# Swapping side chains on a FabZ minibinder

The starting design is a 72-residue minibinder that lays a helix and a strand against bacterial FabZ, the 3-hydroxyacyl-[acyl-carrier-protein] dehydratase of fatty acid synthesis. All structures here are modeled, so every effect on binding is a prediction rather than a measurement.

Target sequence: MRFILVDRIVSIEPGKQGSFVKNVSQSEDYFTDHFPQSPIMPGVLILESFDQAAQFFVARSHDFACYPELKQILRASFRHYVVPGDQLNIALQFMREDERGTVIKAHAQVDGRTMAEATLLFSLVQDNRDPESKAHCQRLGELYDLLSSDTVGRAWESLAHRF

Starting binder: SRRRRGRVDRTITVEARPGETLRETRLRALAAGDRAFLRAVRENPDARVLREILALRINEARATVTIRIIID

Computed backbone of the complex, before any changes:
């Protein structure tokens, strides 16, 4: 299951916070196996949206010289069901960075109501660790340019191969 | 009383398969949690909204992902 789970980068204030949009579509395959008459976006995909948003937030905050790898979800909670037609507003806040890693708090809202939230711990991977890490940072830069432009449509098929 | 309830508190450890990235292993662990959630919903038709709390840890040295899921 490979989905681009960030449709737009609304803003990134480097090292502080980021704002993202995911439009939840009925046509996505994962709804078929959940409640066919009342489909629900799985919490696992909400967490994947947080991780994808964190890729852009952290990489942009370091000028794409590194990217985050998830080490731990310290806590995630899912309070309300997310359904087709919802627009998720995903907000990330930098909490702290120390020897254990980078801690980011994430939440997803629909019309101002918090649907889910998580606290995530990442390690940072430098772009010069190996050729694959360098390629990943380059692809994040390309995707960032596409997703942060008001005039750019979705290049999600190309993005899915990179995550 | 019969509080055999739909509440779930499970810990699952998933090992990476040959050729599998830890990202893929993480997604398999989370999918197991999603299946547990769906089962809890189906077994509790009177519950309108179940809440889920989740924690996850990746152990790179052992190539494992451990997830704890609480549904109530």
């Amino acid at each position: 299951m490979r989905f681009i789970l960030v449709d737009r980068i609304v803003s990134i204030e480097p090292g502080k916070q980021g704002s993202f949009v995911k439009n939840v579509s009925q046509s996505e395959d994962y709804f078929t196996d959940h409640f066919p008459q009342s489909p629900i976006m799985p919490g696992v995909l909400i967490l994947e949206s947080f991780d994808q948003a964190a890729q852009f937030f952290v990489a942009r905050s370091h000028d794409f010289a590194c990217y985050p790898e998830l080490k731990q979800i310290l806590r995630a909670s899912f309070r309300h069901y997310v359904v087709p037609g919802d627009q998720l507003n995903i907000a990330l806040q930098f909490m702290r960075e120390d020897e254990r890693g980078t801690v980011i708090k994430a939440h997803a809202q629909v019309d101002g109501r918090t649907m889910a939230e998580a606290t995530l711990l990442f390690s940072l991977v430098q772009d010069n660790r190996d050729p694959e890490s360098k390629a990943h940072c380059q692809r994040l830069g390309e995707l960032y340019d596409l997703l942060s432009s008001d005039t750019v449509g979705r290049a999600w098929e190309s993005l899915a191969h990179r995550f | 009383s019969r509080r055999r309830r739909g509440r779930v508190d499970r810990t699952i450890t998933v090992e990476a398969r040959p050729g599998e990235t830890l990202r893929e292993t993480r997604l398999r662990a989370l999918a197991a949690g999603d299946r547990a959630f769906l089962r809890a919903v189906r077994e509790n038709p009177d519950a309108r909204v179940l809440r889920e709390i989740l924690a996850l840890r990746i152990n790179e040295a052992r190539a494992t992902v451990t997830i704890r899921i609480i549904i109530d």

On the binder's first helix, R23 and R26 form salt bridges with FabZ's E48 and D51. Further along, L30 and D34 rest on target V44, F37 meets target Y81, and L38 lies against target H34 and F35. The binder's second strand pairs with a FabZ strand, with backbone hydrogen bonds from E52, L54, L56 and I58 to target F78, A76, I73 and K71, respectively.

Each mutant is built on, and compared with, the best design so far, called the baseline.

## Mutant 1: L56A

L56A is strongly disfavored by the calculation. The binder's leucine leans on target I73 while its backbone pairs with that same residue. Alanine could keep the pairing but offers much less hydrophobic surface, which may be why, in this background, the model finds no reliable placement for the binder.

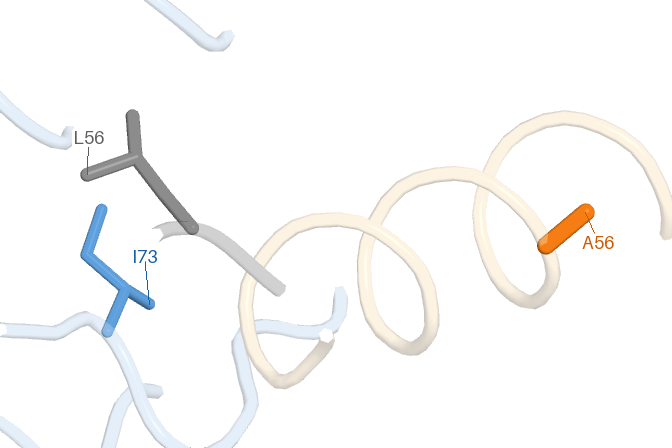
L56A overlaid on the earlier pose, with the old side chain in gray, the new one in orange and target I73 in blue. These views use one predicted model apiece and draw its polar contacts as dashes; the discussion ignores those that don't recur across predictions.

## Mutant 2: L27P

Predicted affinity falls sharply with L27P. Binder L27 only grazes target V44 and E48, yet no convincing complex forms. Proline lacks the amide hydrogen a helix needs, so it probably distorts the helix carrying the neighboring contacts.

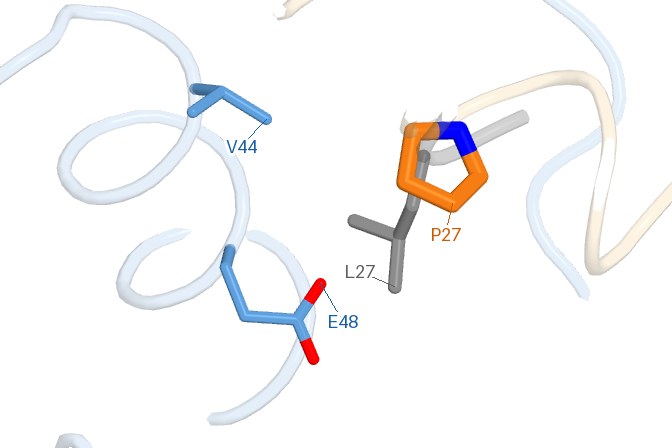
L27P beside target V44 and E48.

## Mutant 3: L54H

L54H is predicted to weaken binding. This strand leucine nestles among target L47, I73 and A76. Histidine keeps the backbone bond to A76 and the L47 contact, but trades the other packing for F78. A polar ring is plausibly a poorer match for this greasy patch.

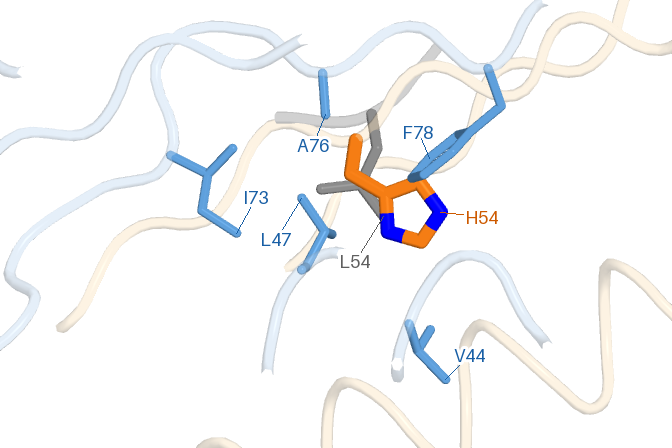
L54H among target V44, L47, I73, A76 and F78.

## Mutant 4: R23F, L38M and E52D

Combining R23F, L38M and E52D makes the design far less likely to bind, by the model. Phenylalanine cannot replace the arginine's salt bridges to target E48 and D51. Meanwhile, methionine alters the side chain facing target H34 and F35, and aspartate shortens the one on F78. With no dependable bound structure, the blame cannot be divided.

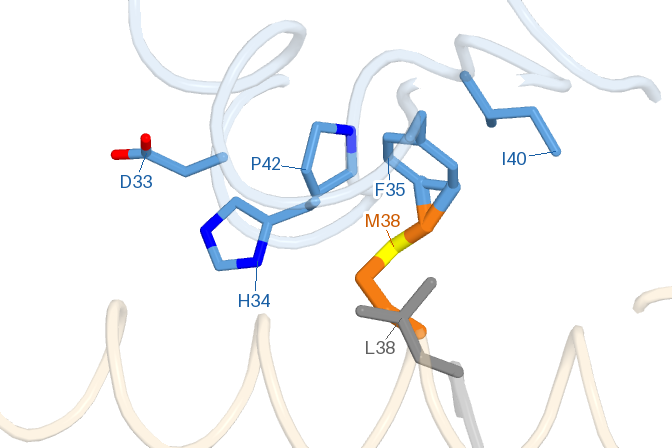
L38M near target H34, F35, I40 and P42.

## Mutant 5: R26E, V41K and E52D

Computed binding goes down steeply with R26E, V41K and E52D, and the binder's placement becomes uncertain. R26E puts a negative charge where arginine paired with acidic target E48 and D51, so repulsion is a reasonable suspect. The new lysine near target Y81 and the shorter acid at F78 could also contribute. The starting design remains the baseline.

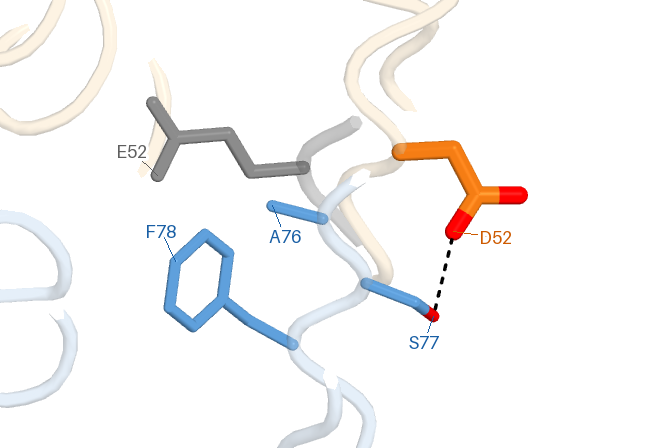
E52D beside target A76, S77 and F78.

## Mutant 6: L38F

L38F is predicted to strengthen binding and joins the baseline. From the helix, leucine touched target H34 and F35, whereas phenylalanine reaches F35, I40 and P42. The broad aromatic ring appears to cover this hydrophobic loop surface better.

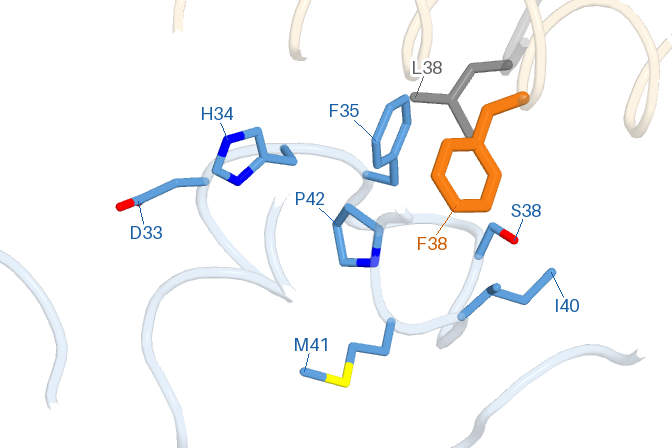
L38F against the target loop that includes H34, F35, I40 and P42.

## Mutant 7: R42I, L50V and I53V

The calculation heavily disfavors R42I, L50V and I53V together. In the baseline, helix residue R42 skims target F35, strand residue L50 skims F78 and Y81, and I53 rests on target R75. The mutant loses a charge and trims both strand side chains, but it gives no trustworthy complex to show which change matters.

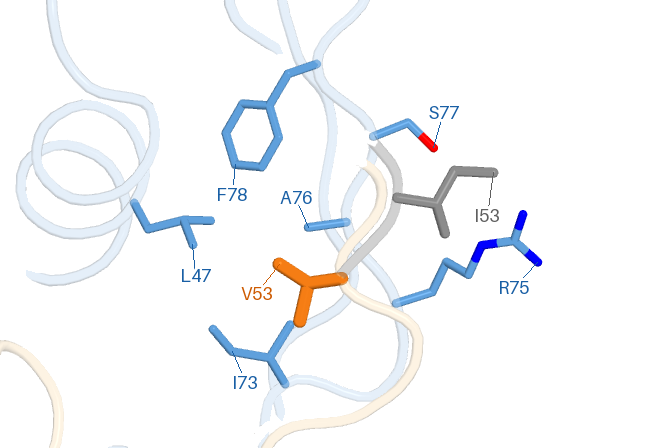
I53V with target I73, R75, A76 and F78.

## Mutant 8: A31M

Predicted affinity falls with A31M. On the helix, methionine turns alanine's glancing contact with target V44 into real packing, but binder D34 loses its hydrogen bonds to the backbone of target G43 and V44. That loss may outweigh the gain, and the swap is set aside.

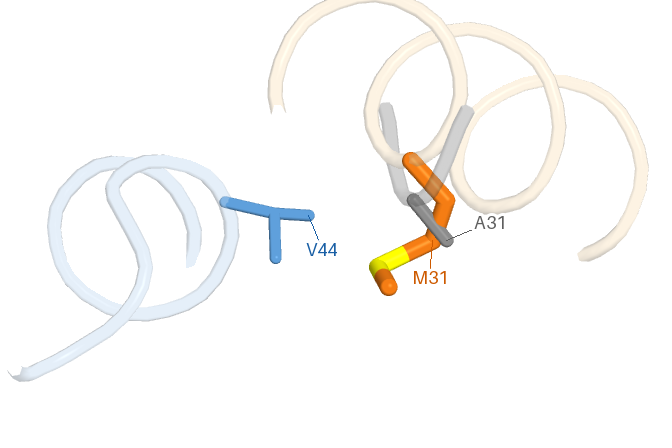
A31M next to target V44.

## Mutant 9: A55E

Computed binding goes up with A55E, which is carried forward alongside L38F. The strand alanine hardly reached target I73 and L74, while glutamate lies along target Q72 and hydrogen bonds to it.

The strand pairing also rearranges. Binder R51 replaces E52 as the backbone partner of target F78 and no longer sits close to the like-charged target R79, while binder V49 gains a backbone hydrogen bond to Y81. Both the direct contact and the rearrangement may help.

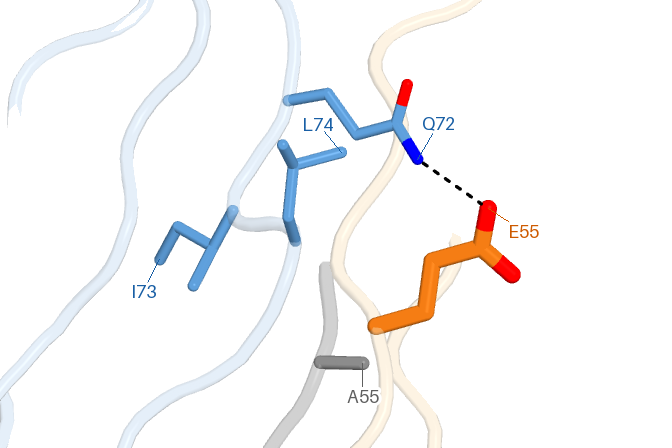
A55E beside target Q72, I73 and L74.

## Mutant 10: R23K

R23K leaves predicted affinity about level. Lysine keeps the helix's salt bridge to target E48, suggesting that either positive side chain can serve here. The baseline retains arginine.

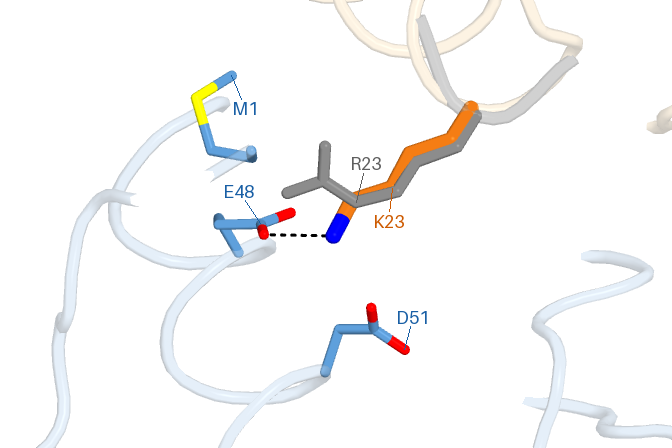
R23K with target M1, E48 and D51.

## Mutant 11: E52S

E52S is predicted to weaken binding greatly. In this baseline, the glutamate forms a salt bridge with target R75 and touches S77, and the small, neutral serine does neither. Its backbone instead takes target F78 back from binder R51, and binder V49 loses its bond to Y81. The glutamate may therefore help hold the newer strand alignment, and it stays.

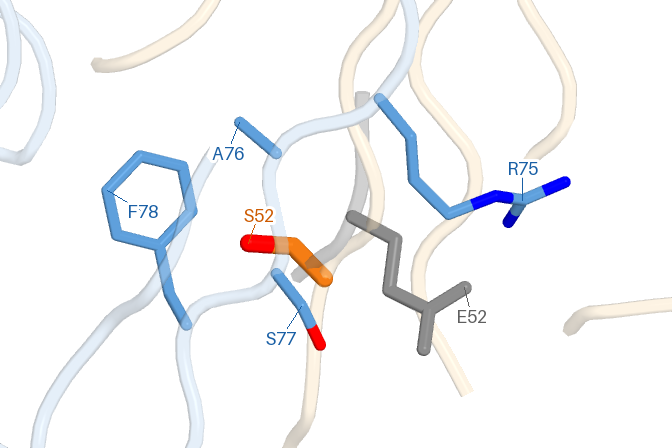
E52S along target R75, A76, S77 and F78.

## Mutant 12: L56A

Tried on the updated baseline, L56A again makes the design much less likely to bind, by the model. Alanine still pairs with and touches target I73, so the local contacts do not explain the drop. Elsewhere, target F78 returns to binder E52, binder V49 lets go of Y81, and binder R51 approaches the positive target R75. These more distant changes may be the cost.

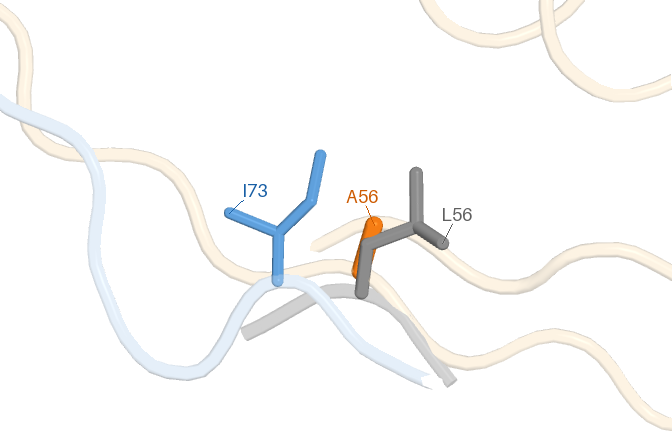
L56A against target I73.

## Mutant 13: A31M, R51K and L56A

The combination of A31M, R51K and L56A is favored by the calculation, and all three swaps enter the baseline. Binder M31 now spans target H34, F35 and V44, while K51 and A56 preserve the contacts with target F78 and I73. The helix also gains packing, from L22 to target E69 and K71 and from L30 to I73, although binder F37 leaves Y81 and binder E52 loses its salt bridge to R75.

A31M and L56A were each disfavored alone, so context evidently matters. The added helix packing may compensate for the smaller residue at 56, but no single swap can claim the gain.

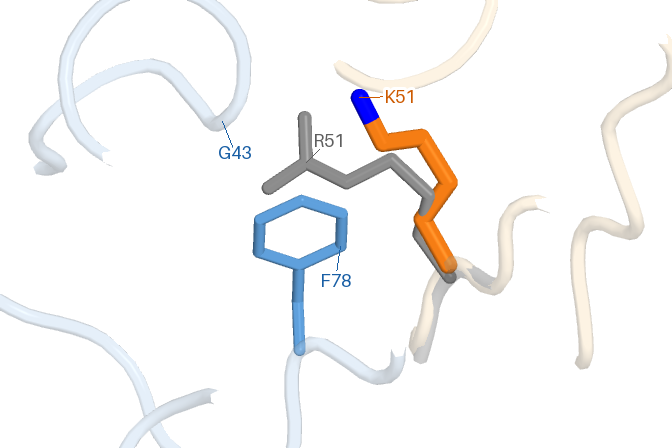
R51K with target G43 and F78.

## Mutant 14: R35M

Predicted affinity falls a long way with R35M. The helix arginine only brushes target F35, and methionine finds no lasting partner. Yet the binder shifts, gaining contacts with target Y81 and H34 while binder L22 loses E69 and K71 and binder L30 loses L47. The residue's own contacts do not explain the move.

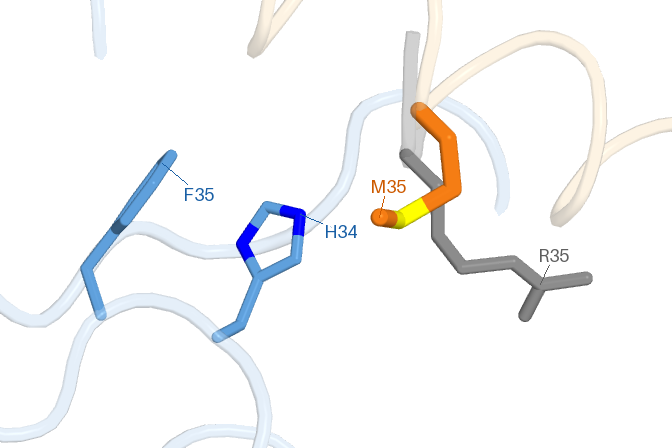
R35M near target H34 and F35.

## Mutant 15: R23N, L54K and E55L

With R23N, L54K and E55L, computed binding goes down sharply and no credible complex emerges. Asparagine removes the charge that paired with target E48, and leucine's side chain cannot hydrogen bond to Q72. Lysine adds a positive charge near target R75, which binder L54 by now only skirts. Any of these could hurt.

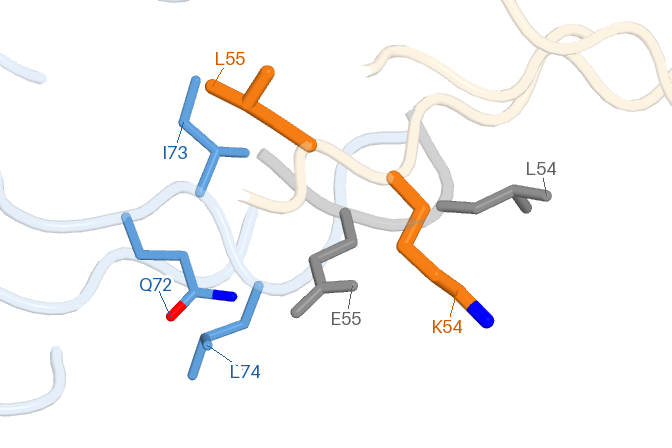
E55L and L54K beside target Q72, I73 and L74.

## Mutant 16: M31A, F38L and A56F

Together, M31A, F38L and A56F are predicted to weaken binding severely. On the helix, alanine gives up target H34 and F35 and scarcely reaches V44, while leucine keeps F35 but loses S38, I40 and P42. The new strand phenylalanine adds packing on target Q72. Thinner coverage of the loop is a likely cause, though the swaps are not separated here.

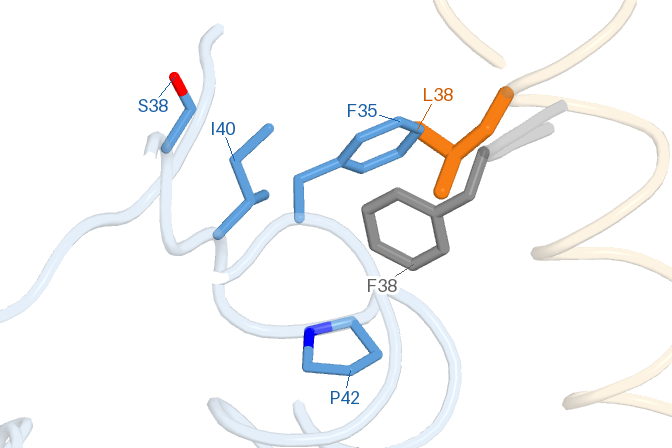
F38L facing target F35, S38, I40 and P42.

## Mutant 17: L27F

Computed binding is essentially unchanged by L27F. The helix side chain moves from target E48 to V44 and L45, while binder F37 regains Y81 and binder L22 loses K71. The exchanges seem to cancel, and leucine stays.

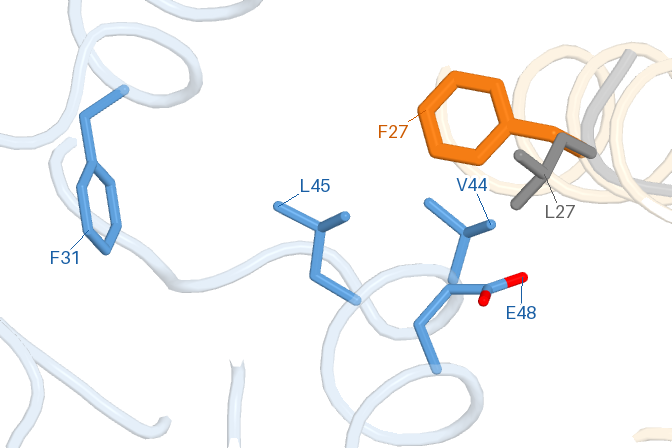
L27F among target F31, V44, L45 and E48.

## The resulting design

The best design is mutant 13, which carries A31M, L38F, R51K, A55E and L56A. Its predicted binding is far better than that of the start, and its interface is modeled with confidence.

Final binder: SRRRRGRVDRTITVEARPGETLRETRLRALMAGDRAFFRAVRENPDARVLKEILEARINEARATVTIRIIID

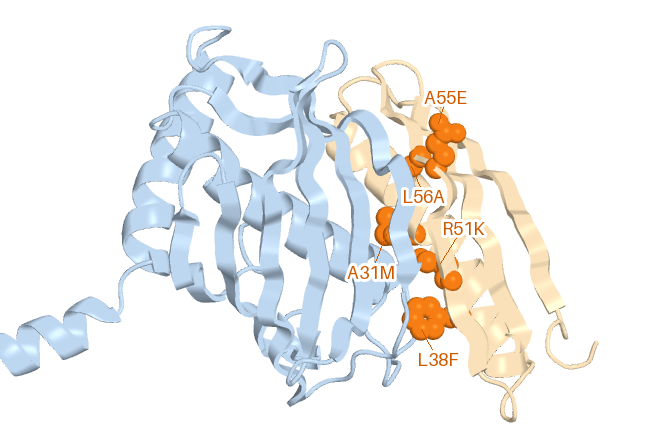
The final complex, with FabZ in pale blue, the binder in pale orange and the changed side chains as orange spheres.

## What FabZ wants from a binder

The predictions favor a helix that matches two kinds of surface. Facing target E48 and D51, it carries positive residues: arginine or lysine at binder position 23, and arginine at 26. Toward target V44 and the F35 loop, it offers hydrophobic bulk, with leucine at 30, phenylalanine at 38 and, in the final combination, methionine at 31. Among these, binder D34 hydrogen bonds to the backbone of target G43 and V44.

The favored strand pairs through binder positions 51, 53, 56 and 58 with target F78, A76, I73 and K71. It has a hydrophobic isoleucine at 53, a glutamate at 55 that reaches target Q72, and glutamate rather than serine at 52.

The calculations argue against proline within the helix, methionine in place of binder R35, and histidine at 54 where that position faces the hydrophobic patch. Removing the positive charge at 23 or 26 also looks risky, though it was only tried alongside other swaps. Alanine at 56 is favored only together with A31M and R51K, so the predictions advise against trimming that leucine on its own.